# Changes to a minibinder against asparagine synthase

The target is asparagine synthase (glutamine-hydrolyzing).

Target sequence: MCGITGFWNLDGKPVNREELIRFTNQISHRGPDGWDVHIFDSASLGFGHRRLAIIDTTDAGRQPMSYANRYWMVFNGELYNFVELRKELEGLGYQFTTDSDTEVVLASYDKWGEDCQFKFNGMWALVIWDTQEKDCLHHVTASV

Starting binder: REFEFVVTEPGVSIRLSPVSDNTVSIEIRDPDGRRIRHEATGSRTIVITADPDAPLLSVKVED

All structures and effects described here are computed rather than measured, and may not reflect real binding.

## L16V/L57E

Binder L16, in strand 2, lies against target W8 and forms a backbone hydrogen bond with target C136. Binder L57, in strand 6, has no consistent contact. Compared with the starting design, L16V/L57E is computed to be strongly negative for binding. The mutant cannot be placed reliably on the target, so contacts offer no explanation, and the starting design stays.

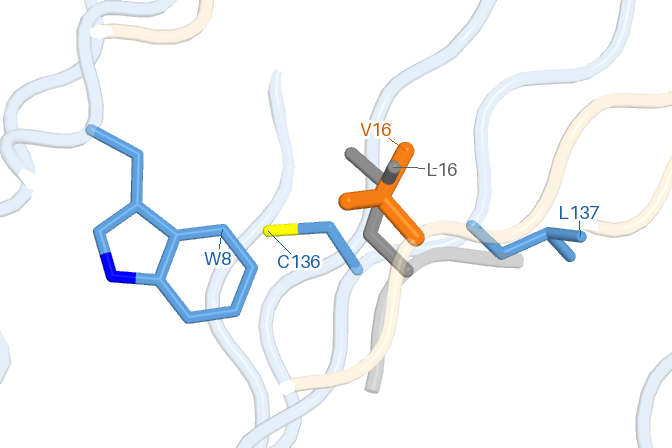
L16V with target W8, C136 and L137; in the close-ups, old side chains are gray, new ones orange and target residues blue. In every panel, a dashed line is a polar contact in that particular model; the description keeps to bonds found in a majority of the models.

## P10L/I48V

Binder loop residue P10 touches target A142, while I48, in strand 5, pairs its backbone with target G6. P10L/I48V makes predicted binding weaker and is dropped. The binding mode is again uncertain, leaving it open whether a looser loop or a smaller strand residue is responsible.

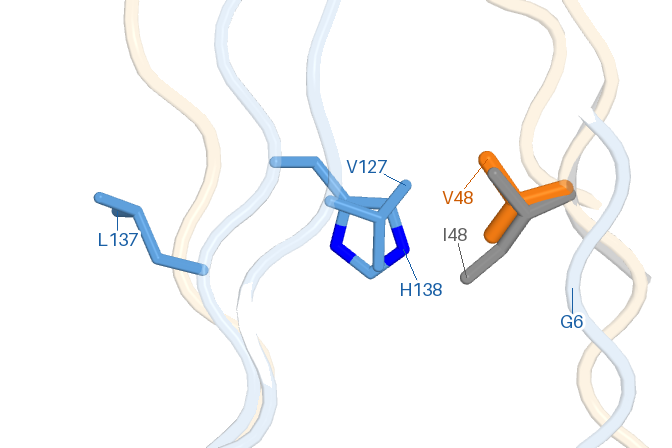
I48V with target G6, V127, L137 and H138.

## I48F/P52L

Binder I48 contributes its backbone bond to target G6, and loop residue P52 rests against target C2. There is reason to expect that I48F/P52L makes binding stronger, and it becomes the best design so far. F48 keeps the bond and reaches target T5, G6, L45, F47, V127 and H138, while L52 meets target W124 and A125. Both probably cover more nonpolar surface, though their contributions cannot be separated.

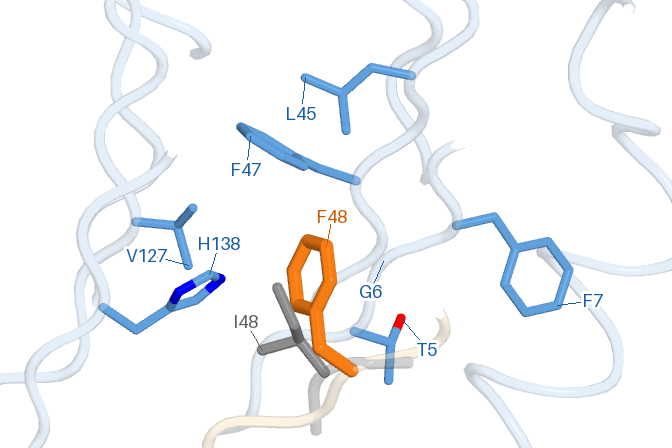
I48F with target T5, G6, F7, L45, F47, V127 and H138.

## R44I/L57N

Binder R44, in strand 5, forms a backbone bond with target L10 and touches D11; binder L57 now contacts target H138. In the predictions, R44I/L57N appears to compromise binding severely, and it is discarded. I44 touches target L10 without the hydrogen bond, N57 meets target V140, and binder F48 loses target T5 and F47. Poorer strand pairing and the loss of a nonpolar side chain at 57 may both contribute.

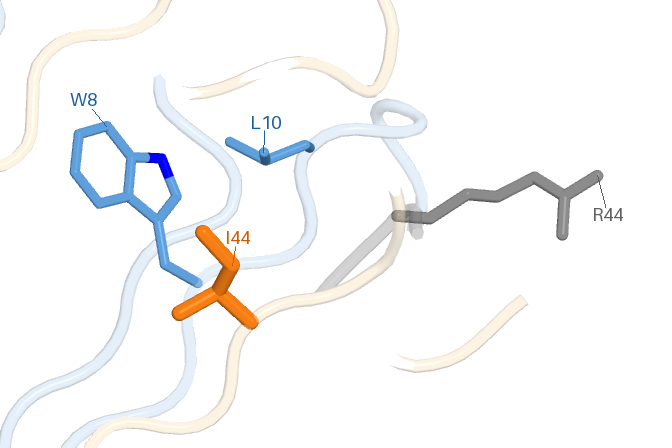
R44I with target W8 and L10, the old binder laid onto the new pose.

## L16V/F48A

Binder L16 pairs with target C136 and touches H138, and binder F48 lies among target residues including L45, F47 and V127. The L16V/F48A variant should bind about as well as the best design so far, which stays in place. The binder shifts: V16 keeps its contacts and adds target W8, while A48 touches only target F23. The new pose may compensate for the missing ring, so phenylalanine does not seem indispensable.

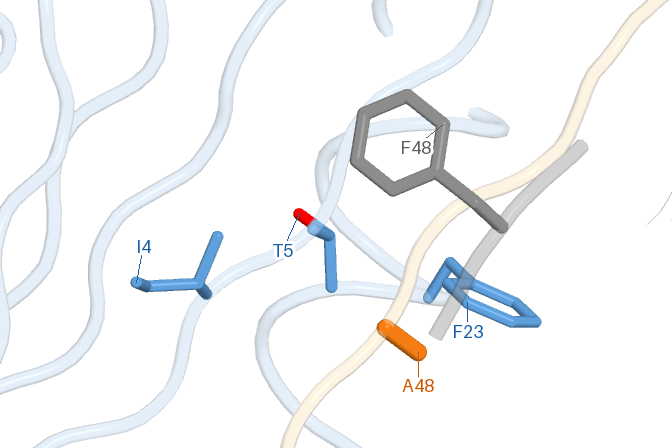
F48A with target I4, T5 and F23, the old binder laid onto the new pose.

## D51I/D53I

Binder D51, in strand 5, grazes target C2, G3 and V140, and loop residue D53 touches target M1. With D51I/D53I, predicted affinity falls, and the changes are not kept. I51 only skims target C2 and N76, I53 stays by target M1, and binder L52 loses target W124. The isoleucines apparently find little to bury in return for giving up two water-friendly side chains.

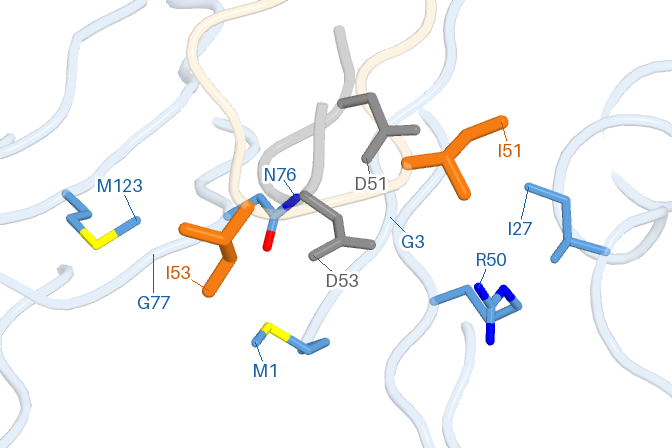
D51I/D53I with target residues including M1, G3 and N76.

## P10R/R15F

Binder P10 lightly brushes target Q117 and T141. Binder R15, in strand 2, forms salt bridges with target E114 and D135 and a hydrogen bond with Y109. P10R/R15F is computed to be negative for binding relative to the best design so far and is set aside. F15 touches target Y109, E114 and I128 but cannot form salt bridges. The binder shifts toward target W124 and L126, losing its backbone bonds to target C136 and H138, which suggests that R15 helps hold strand 2 in register.

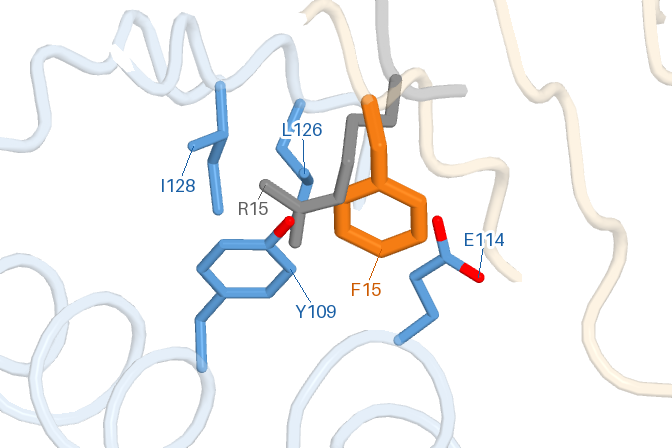
R15F with target Y109, E114, L126 and I128, the old binder laid onto the new pose.

## L16H/I46V

Binder L16 contacts target C136 and H138, while I46, in strand 5, pairs with target W8 and leans on W8 and L10. L16H/I46V makes modelled binding stronger and is carried forward with I48F/P52L. H16 keeps its backbone bond, lies against target W8, C136 and H138, and adds a hydrogen bond to H138. V46 retains its backbone bond and the contact with target L10. A ring that can both pack and hydrogen-bond plausibly suits this site, although the shorter V46 may also help.

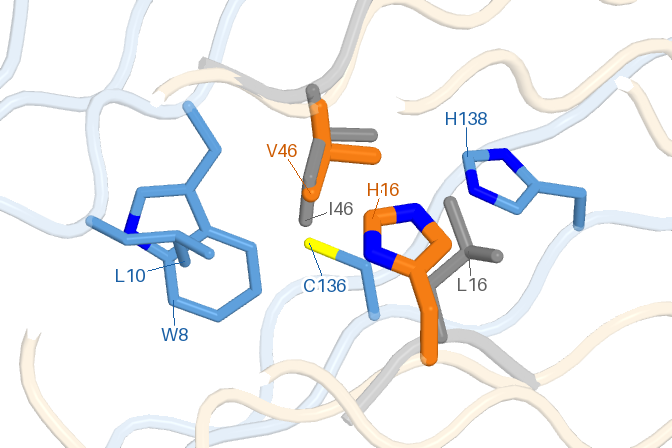
L16H/I46V with target W8, L10, C136 and H138.

## D21P/V47L

Binder loop residue D21 is in marginal contact with target L10 and D11, and V47, in strand 5, sits against target F7 and F23. There is reason to expect that D21P/V47L makes binding weaker, so it is not adopted. P21 remains peripheral, but L47 leaves the two aromatic rings for target G6 and V127, and binder R44 loses its backbone bond to target L10. Strand 5 appears to have slipped into a less favorable register.

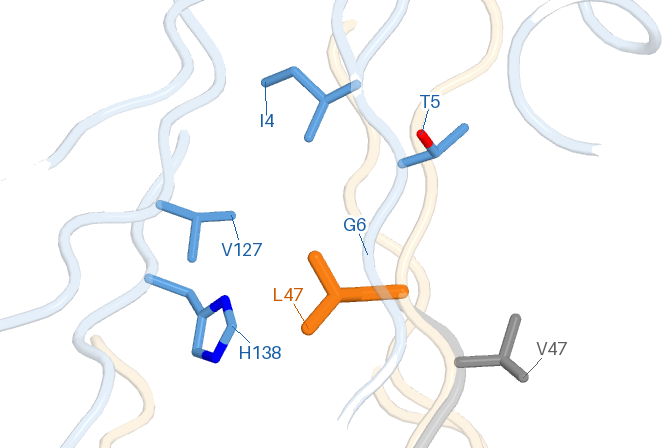
V47L with target I4, T5, G6, V127 and H138, the old binder laid onto the new pose.

## D21P/A50V

Binder D21 skims target L10 and D11, while A50, in strand 5, pairs its backbone with target I4. In the predictions, D21P/A50V appears to boost binding, and it becomes the best design so far. V50 keeps the bond and adds contacts with target A125, H138 and V140, probably filling space that alanine leaves empty. P21 gains no contacts but may stiffen its loop. Since this mutant also carries D21P, V47L looks the likelier liability in the previous one.

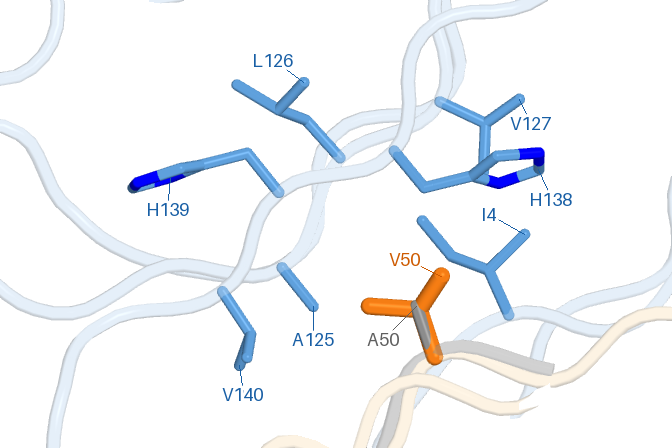
A50V with target residues including I4, A125, H138 and V140.

## G11P/V47S

The backbone of binder loop residue G11 forms a hydrogen bond with target Q117, and binder V47 contacts target F7 and F23. The G11P/V47S variant should bind far less tightly than the best design so far and is dropped. P11 touches target Q117 and F118 without the hydrogen bond, and S47 stays beside the aromatic rings. Proline restricts the backbone and serine is a poor partner for nonpolar rings, so either could be costly.

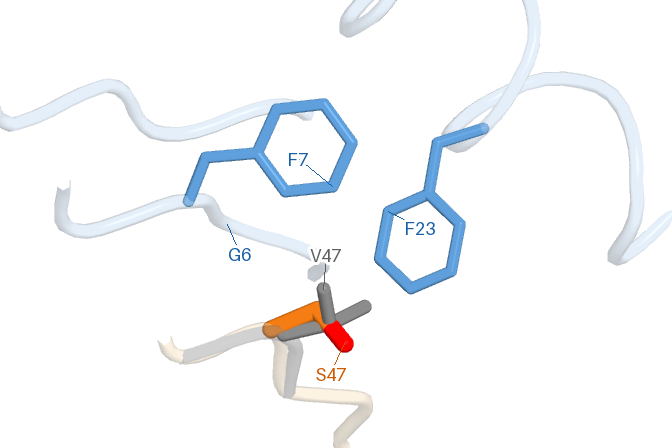
V47S with target G6, F7 and F23.

## V12A/R44P

Binder loop residue V12 just reaches target Q117 and H139, and binder R44 pairs with target L10. With V12A/R44P, predicted affinity falls sharply, and neither change is kept. P44 still bonds to target L10 and touches D11, while A12 makes only glancing contacts. Binder G11 trades its bond to target Q117 for one to V140, and binder V7 loses target V140. The rearranged loop, or a proline within strand 5, may be the cause.

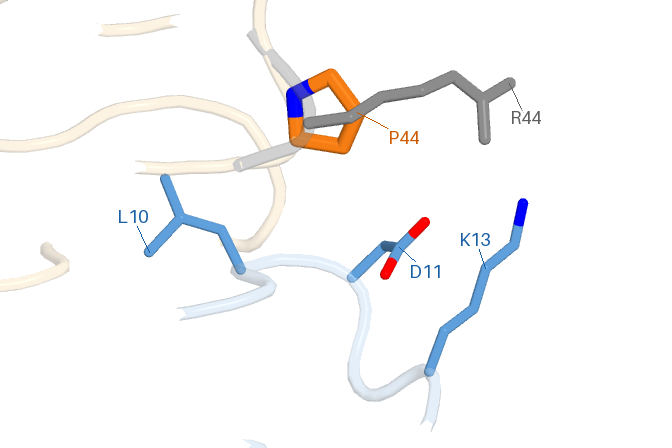
R44P with target L10, D11 and K13.

## S17R/L57H

Binder S17, in strand 2, hydrogen-bonds to the backbone of target K134 and touches D135. Binder L57 now lies along target H138, H139 and V140. Against the best design so far, S17R/L57H is computed to be strongly negative for binding and is discarded. R17 exchanges its hydrogen bond for a salt bridge with target D135, and H57 adds a hydrogen bond to target H138. These new polar contacts may not repay the cost of displacing water.

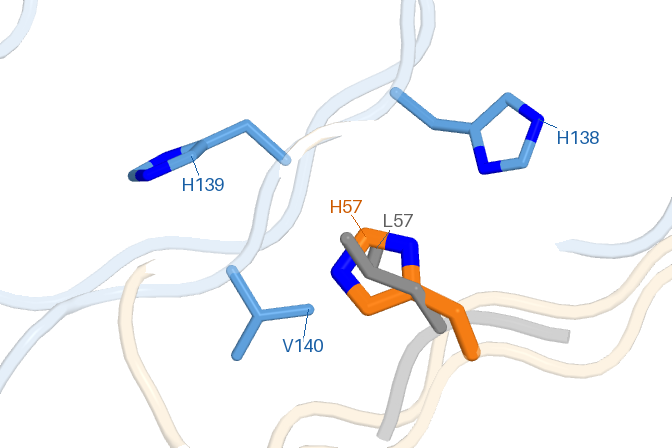
L57H with target H138, H139 and V140.

## G11Q/R44L

Binder G11 and R44 form hydrogen bonds through their backbones, to target Q117 and L10 respectively. G11Q/R44L makes predicted binding much weaker and is not retained. No dependable pose emerges, so the cause is unclear. Together with G11P, the result hints that this loop needs the flexibility of glycine, though both mutants carry a second change.

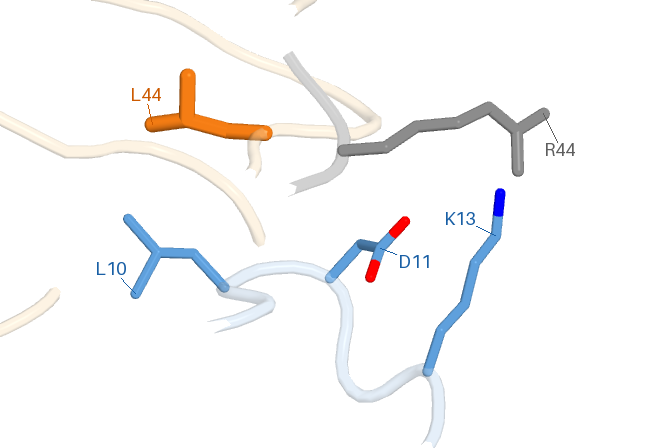
R44L with target L10, D11 and K13.

## S43F/L57H

Binder loop residue S43 grazes target L10, and binder L57 contacts target H138, H139 and V140. There is reason to expect that S43F/L57H makes binding far weaker, leaving the best design so far unchanged. F43 finds no new partner and H57 keeps the contacts of leucine, but binder P55 loses target V140 and A142. P55 also loses target A142 in S17R/L57H, suggesting that the histidine unsettles this neighboring loop.

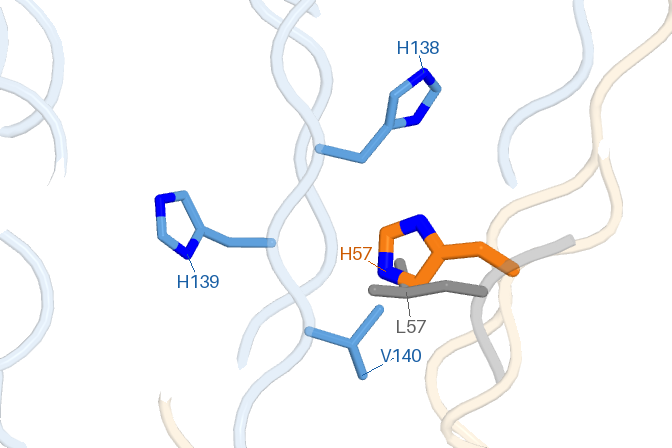
L57H, from the S43F/L57H mutant, with target H138, H139 and V140.

## E9M/I14A

Binder loop residue E9 brushes target A142, while I14, in strand 2, meets target H138 through both packing and a backbone bond. In the predictions, E9M/I14A appears to compromise binding heavily, and it is set aside. M9 has no lasting contact, A14 keeps both interactions, and binder G11 and L57 lose target Q117 and H139 respectively. Alanine buries less surface and favors strands less than isoleucine, which may loosen this region.

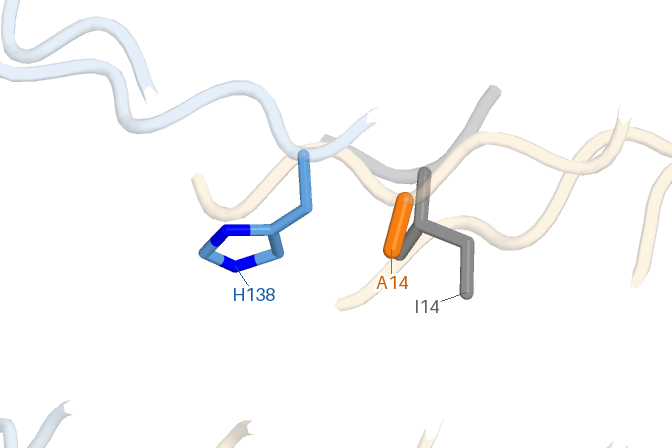
I14A with target H138.

## N22D/L57H

Binder loop residue N22 lightly touches target L10, and binder L57 spans target H138 to V140. The N22D/L57H variant should bind much less tightly than the best design so far and is dropped. D22 makes no consistent contact, H57 loses target H139, and binder S17 loses target K134 and D135. L57H gives a large predicted loss with each partner change, which implicates it without isolating it.

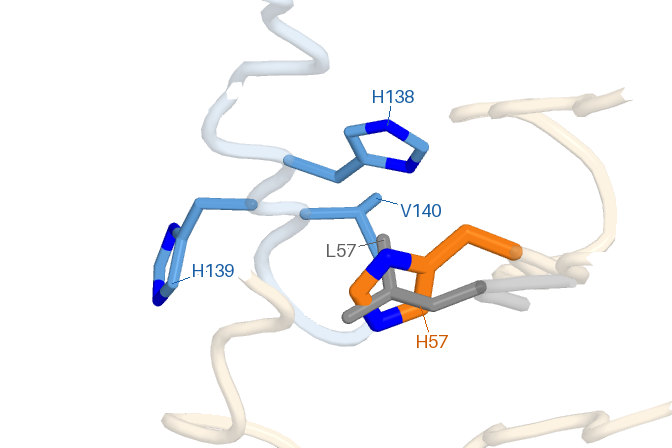
L57H, from the N22D/L57H mutant, with target H138, H139 and V140.

## D53A/A54G

Binder D53 now hydrogen-bonds to the backbone of target C2, while its loop neighbor A54 has no regular contact. With D53A/A54G, predicted affinity falls steeply, and the changes are not kept. A53 touches target M1 but loses the hydrogen bond, and G54 remains without a partner. Removing a polar anchor while adding flexibility probably leaves the loop less well held.

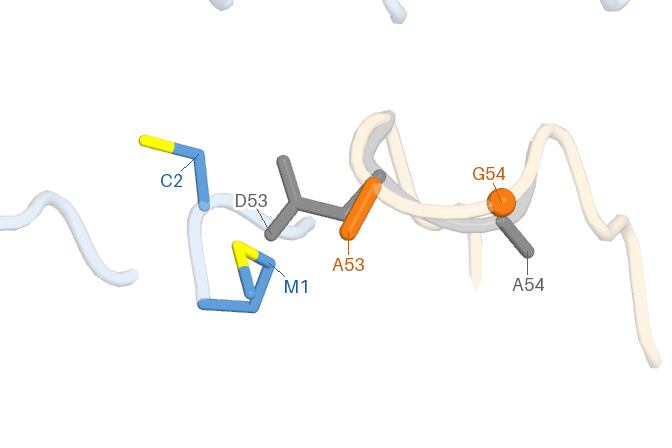
D53A/A54G with target M1 and C2.

## Final design and target preferences

The best design overall combines L16H/D21P/I46V/I48F/A50V/P52L. It is predicted to bind far better than the starting design, with a confidently modelled interface.

Final binder: REFEFVVTEPGVSIRHSPVSPNTVSIEIRDPDGRRIRHEATGSRTVVFTVDLDAPLLSVKVED

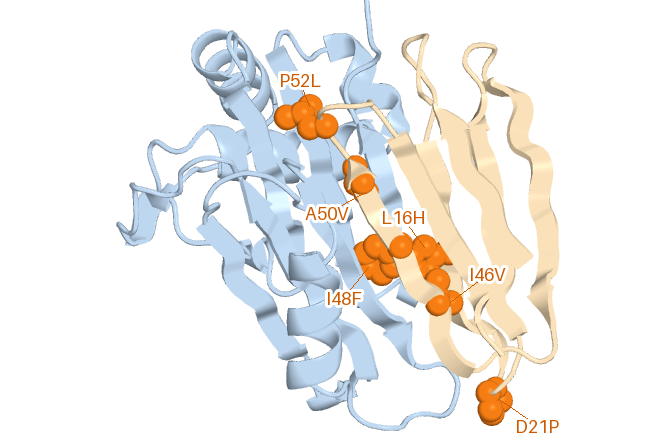
The final complex, with the target in pale blue, the binder in pale orange and side chains that differ from the start as orange spheres.

The predictions favor a binder that pairs backbone to backbone with two target strands. Binder positions 44, 46, 48, 50 and 52 pair with target L10, W8, G6, I4 and C2, and binder positions 14 and 16 with target H138 and C136.

Along and just beyond binder strand 5, they favor nonpolar side chains: valine at 46 against target L10, valine at 47 against target F7 and F23, phenylalanine at 48 near target L45, F47 and V127, valine at 50 near target A125 and V140, and leucine at 52 against target W124. The phenylalanine may be replaceable if the pose adjusts.

Along binder strand 2, they favor isoleucine at 14, arginine at 15 for the acidic target residues E114 and D135, histidine at 16 between target W8 and H138, and serine at 17 for the backbone of target K134. At the edges, they favor keeping binder G11, R44, D53 and L57.

Changes to avoid include polar or charged residues at binder position 57, leucine or serine at 47, replacement of R44, and large nonpolar side chains at peripheral positions such as 43 and 51. Every mutant carries two changes, so these preferences for single positions remain inferences.